The target, a DUF1488 family protein from Rhodospirillales, has this sequence: MRLQTDPSCFSITAFLADQVTLVARHEDLPPGAALLRIHDLSRSPEGRARLLGIIGDAAKHETNTDEAAKIAAIHAELLAWGYGDALIDDKTHDNGRTHRAAA

The starting design, a helical minibinder of 94 residues, has this one: MSEEESEEEKEREFVEELRERLAEILEEAKEEGVDVEEVVGAFFWNTLLFLIRKGLHNYKDEFREVFYEVAEEEGVDPEEIEEVLEEAEKEFKR

The site is mostly helical. The binder's second helix lies along a nonpolar surface: Val39 rests on target Leu36, Ala42 on target Leu35 and His39, and Phe43 and Asn46 on target Leu16. Further along, binder Phe50 sits among target Phe10, Ser11, Ile12, Phe15 and Trp81, and binder Lys54 forms a salt bridge with target Glu77. The binder's first helix adds hydrogen bonds, from Glu17 to target Thr13 and from Glu32 to the backbone of target Gly32 and Ala33.

Every structure and every change in binding described here is computed, not measured. Each candidate is made from the current lead, the best design so far, and compared with it.

The first candidate combines Arg21Glu, Phe43Glu and Glu87Tyr. Following these edits, the complex is predicted to be less stable. In the current lead, Phe43 lies against target Leu16, Arg21 grazes target Gln4 and Ala17, and Glu87 only just reaches target Arg43. The candidate cannot be placed reliably on the target, so its new contacts are unknown. Putting a carboxylate against a leucine is a plausible cost, though the edits cannot be judged separately.

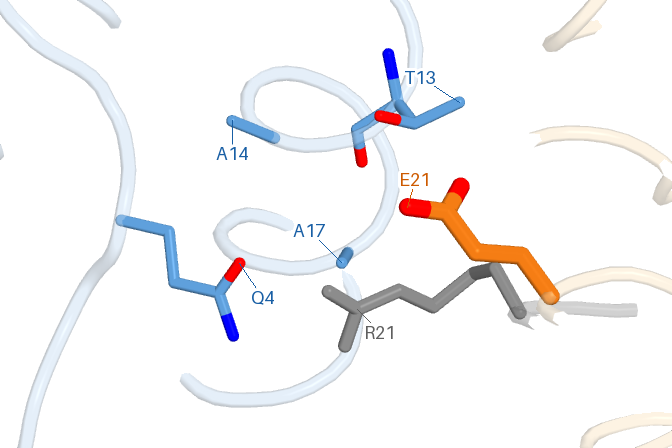
Arg21Glu is laid onto the earlier pose near target Gln4, Thr13 and Ala17, with the old side chain in gray, the new one in orange and target residues in blue. Dashes in these pictures mark polar contacts in a single prediction; only those that persist from model to model count as bonds in the text.

Next come Leu51Lys, Glu87Ser and Glu91Asn. What this candidate does to predicted binding is reduce it. Binder Leu51, in the second helix, touches target Ile12, whereas Glu87 and Glu91, in the fourth, merely brush target Arg43 and Arg48. No dependable pose emerges. A lysine may suit the nonpolar Ile12 poorly, and removing two acids near arginines could also matter.

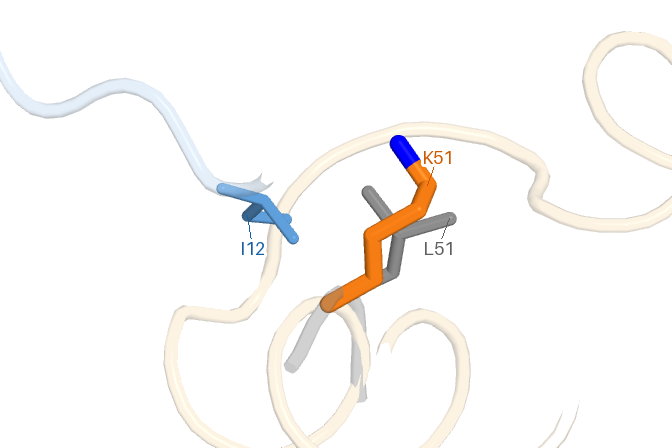
Leu51Lys is shown beside target Ile12.

From what the model says, the combination of Glu32Tyr, Ala42Gln and Trp45Leu likely diminishes binding. Binder Glu32 hydrogen-bonds to the target backbone near the start of a helix, where exposed amide groups generally welcome a carboxylate. Binder Ala42 and Trp45 both lean on target His39. The new arrangement is uncertain, so the lost carboxylate, the added bulk at 42 and the lost ring at 45 are all possible causes.

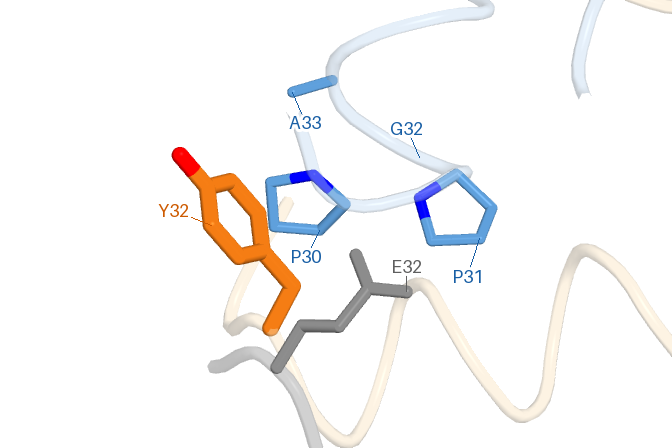
Glu32Tyr is shown with target Pro30, Pro31, Gly32 and Ala33.

Another candidate carries Glu17Phe, Glu32Leu and Val39His. Their computed effect on binding is negative. Phenylalanine and leucine side chains cannot make the hydrogen bonds that the glutamates offer to target Thr13, Gly32 and Ala33, and histidine brings a polar ring to the position facing target Leu36. Any of these mismatches might contribute, but there is no trustworthy structure to check. The starting design remains the current lead.

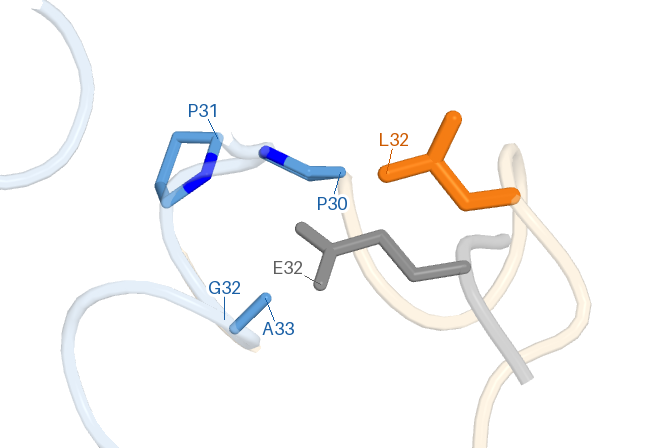
Glu32Leu appears beside the target stretch from Pro30 to Ala33.

With Leu49Glu introduced in the second helix, the predicted affinity rises sharply. The leucine touches target Trp81. The glutamate keeps that contact and also reaches target Tyr83, lying against it and forming a hydrogen bond. The likely lesson is that this position can use both parts of a glutamate, the methylene groups for packing and the carboxylate for a polar partner. This candidate becomes the current lead.

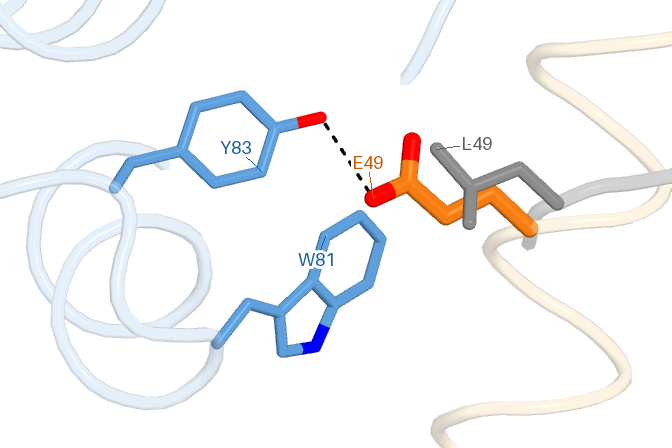
Leu49Glu is shown with target Trp81 and Tyr83.

Scoring Glu32Trp, Ala42Tyr and Arg53Met together places their predicted binding far below the current lead. Before the edits, binder Glu32 bonds to the backbone of target Gly32 and Ala33, and binder Arg53 to that of target Trp81. Neither replacement offers the same polar groups, and tyrosine may be too large for the place alanine occupies against target Leu35 and His39. The model settles on no clear pose, leaving the cause open.

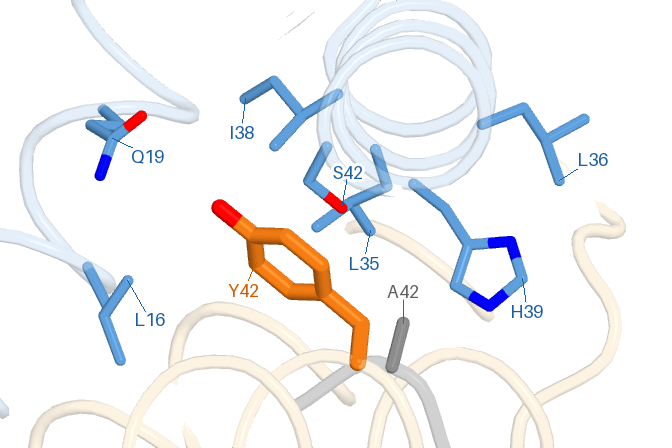
Ala42Tyr is shown among target Leu16, Leu35, Ile38 and His39.

Following Ile25Tyr, in the first helix, the modelled complex is about equally stable. Isoleucine touches target Leu35, and tyrosine touches both Leu35 and Val20. Elsewhere, binder Ala42 gains contact with target Leu36 and binder Trp45 bonds to target Ser42, while packing is lost between binder Glu32 and target Gly32 and between binder Phe43 and target Leu35. The gains and losses may cancel, and the current lead stays.

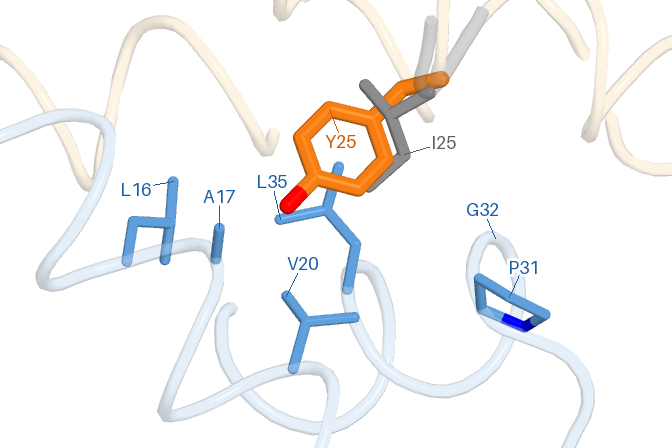
Ile25Tyr is shown near target Val20, Pro31 and Leu35.

Now consider Glu38Asp, Ala42Tyr and Glu87Asp. What they do to predicted binding is reduce it greatly. In the current lead, Glu38 scarcely reaches target Leu36 and Glu87 has no consistent partner, whereas Ala42 sits directly against target Leu35 and His39. Both candidates with tyrosine at 42 lack a reliable pose, which suggests crowding, although neither isolates that edit.

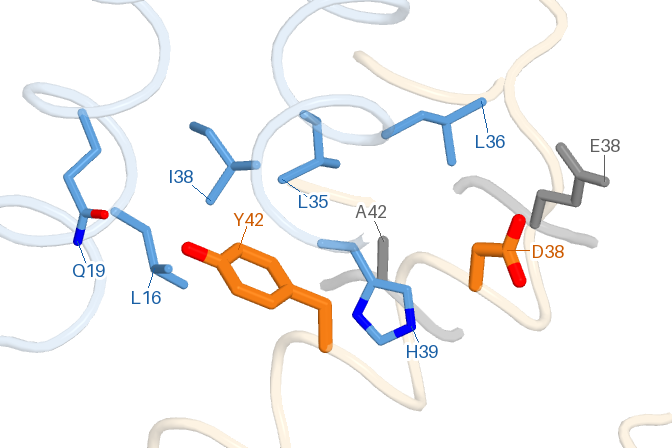
Ala42Tyr and Glu38Asp are shown near target Leu35, Leu36 and His39.

According to the model, Val39Gln likely diminishes binding by a wide margin. The binder's valine meets target Leu36, a pairing of two nonpolar side chains, and with glutamine the binding mode becomes uncertain. Here a single edit is responsible. A longer, polar side chain presumably substitutes poorly for that compact contact.

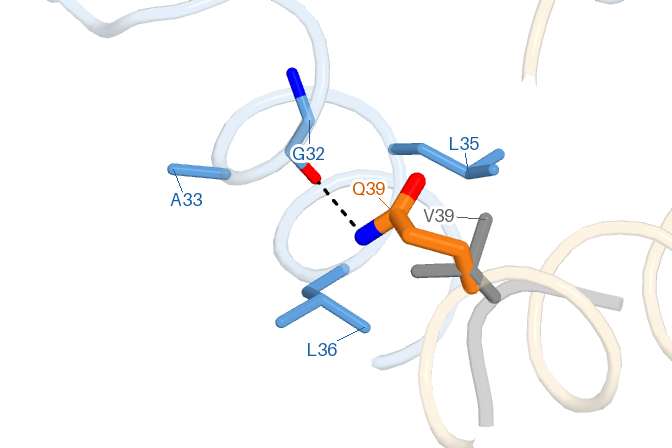
Val39Gln is shown with target Gly32, Ala33, Leu35 and Leu36.

The predicted effect of Lys54Trp on binding is strongly negative. Near the end of the binder's second helix, the lysine lies against target Phe10 and pairs with target Glu77. Tryptophan has no charge with which to keep that salt bridge, and its ring may be hard to accommodate. Both explanations are inferences, since the candidate has no well-defined pose.

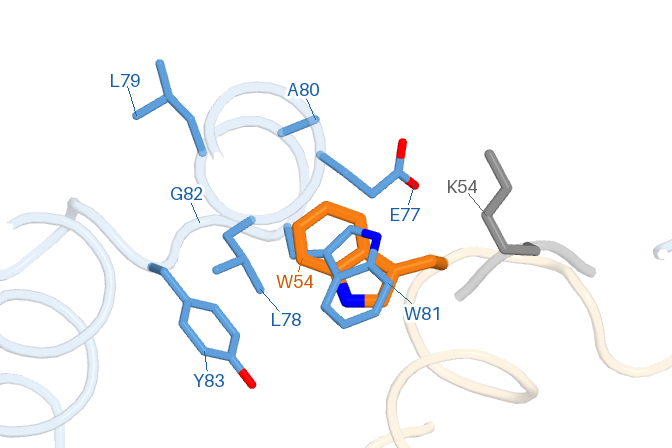
Lys54Trp is laid onto the earlier pose beside target Glu77, Trp81 and Tyr83.

With Trp45Tyr, Arg53Gln and Lys54Arg introduced, the computed affinity rises greatly. Binder Tyr45 keeps the tryptophan's contact with target His39 and adds target Arg43, which now also forms a salt bridge with binder Glu87. Binder Gln53 still rests on target Trp81 but gives up the backbone hydrogen bond. Binder Arg54 preserves the contact with target Phe10 and the salt bridge to target Glu77. The new interactions around Arg43 may explain the gain, but no single edit can take the credit. All three pass into the current lead.

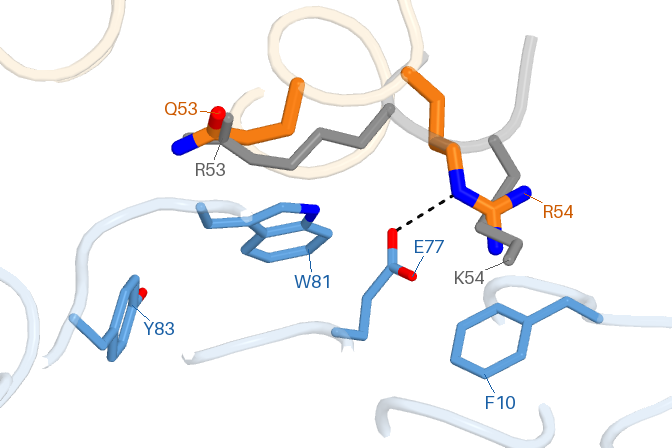
Lys54Arg and Arg53Gln are shown with target Phe10, Glu77, Trp81 and Tyr83.

Scoring Ile25Tyr, Val39Gln and Phe50Val together puts predicted binding below the current lead. Binder Tyr25 holds target Val20 and Leu35 but loses Pro31. Binder Gln39 does find a place this time, trading target Leu36 for Gly32 and Leu35 and bonding to the Gly32 backbone. Binder Val50 keeps the phenylalanine's neighbours except target Ser11, and binder Asn46 gains a hydrogen bond to target Ser42. The new bonds may not repay the lost packing, since a valine can touch much the same residues as a ring while filling less space.

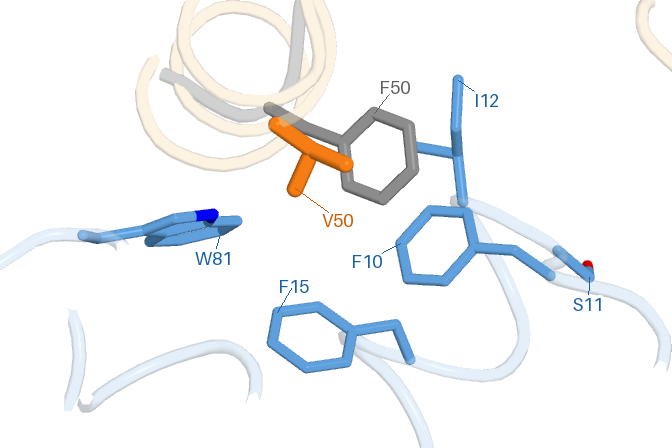
Phe50Val is shown among target Phe10, Ser11, Ile12, Phe15 and Trp81.

Following Arg21Lys, the complex is expected to be less stable. This first-helix position shifts its contact from target Ala17 to Thr13, and nearby binder Ile25 loses target Val20 and Pro31. The charge is unchanged, so arginine's reach or shape may be what helps seat this helix. The edit is dropped.

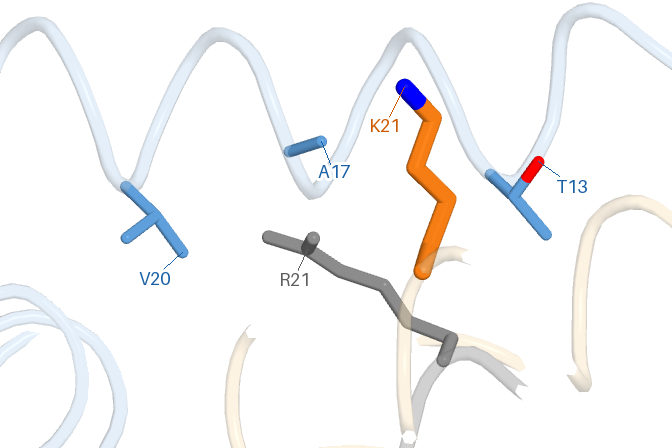
Arg21Lys is shown with target Thr13, Ala17 and Val20.

The next candidate has Ala42Arg, Tyr45Ile and Arg94Ser. What it does to modelled binding is reduce it severely. Binder Arg94 has no lasting target contact, but Ala42 meets target Leu35 and His39, and Tyr45 meets target His39 and Arg43. No convincing pose is found. Once again, a larger residue at 42 and a lost ring at 45 accompany a predicted loss, without their effects being separable.

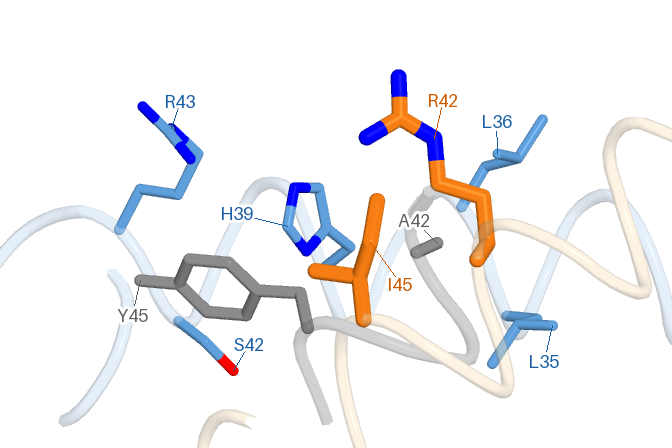
Ala42Arg and Tyr45Ile are shown near target Leu35, His39 and Arg43.

From what the model says, Val34Leu likely has little effect on binding. In the loop between the binder's first two helices, leucine keeps valine's contact with target Leu36 and adds target Gly32, while binder Ile25 slips away from target Val20. The loop seems to accept either aliphatic residue, and the current lead is unchanged.

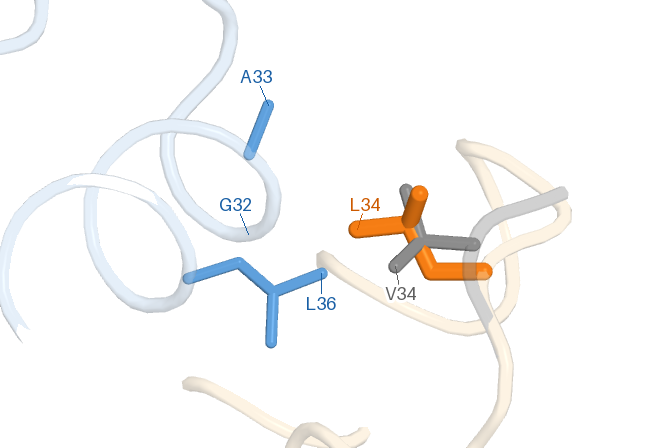
Val34Leu is shown with target Gly32, Ala33 and Leu36.

Another candidate joins Ile25Tyr, Val34Leu and Asn46Leu. Their predicted effect on binding is positive. Binder Tyr25 keeps target Val20 and Leu35 while leaving Pro31, and binder Leu34 again adds target Gly32. Where binder Asn46 touches only target Leu16, leucine also reaches Ile38 and His39. Binder Phe50 gains target Leu16, although binder Phe14 loses target Ile12 and binder Glu49 loses target Trp81.

Ile25Tyr alone is neutral on an earlier lead, and Val34Leu alone on this one. That points toward leucine suiting the largely nonpolar surroundings of position 46, but Asn46Leu is not tested alone and the edits may cooperate. All three are kept.

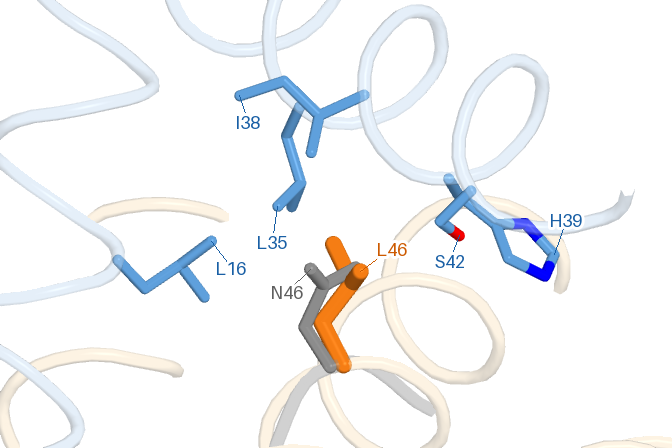
Asn46Leu is shown among target Leu16, Leu35, Ile38, His39 and Ser42.

This candidate is the best overall, with predicted binding far better than at the start. It carries Ile25Tyr, Val34Leu, Trp45Tyr, Asn46Leu, Leu49Glu, Arg53Gln and Lys54Arg.

Its sequence is: MSEEESEEEKEREFVEELRERLAEYLEEAKEEGLDVEEVVGAFFYLTLEFLIQRGLHNYKDEFREVFYEVAEEEGVDPEEIEEVLEEAEKEFKR

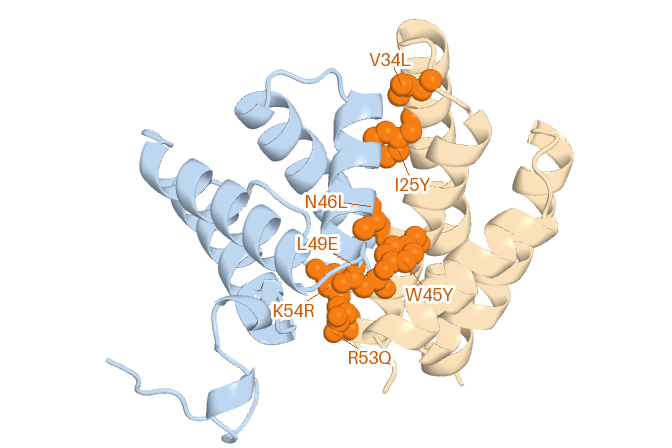
The final complex is shown with the target in pale blue, the binder in pale orange and the side chains that differ from the start as orange spheres.

Against this target, the predictions favor a binder whose second helix presents a closely fitted nonpolar face. That means a compact Val39 against target Leu36, a small Ala42 and an aromatic residue at 45 against target His39, Phe43 and Leu46 over target Leu16, and Phe50 and Leu51 at target Ile12. Binder positions 25 and 34 tolerate somewhat larger side chains.

Around that face, the predictions favor polar residues with specific partners. Binder Glu49, bonding to target Tyr83, has the clearest support. A positive residue at 54 pairs with target Glu77, binder Glu17 and Glu32 bond to target Thr13 and the Gly32 and Ala33 backbone, and binder Glu87 and Glu91 meet target Arg43 and Arg48. Single edits argue against glutamine at binder position 39, tryptophan at 54 and lysine at 21. Combined edits warn, less conclusively, against enlarging Ala42, shrinking Phe50, removing the ring at 45 or the carboxylate at 32, and placing charges at 43 or 51.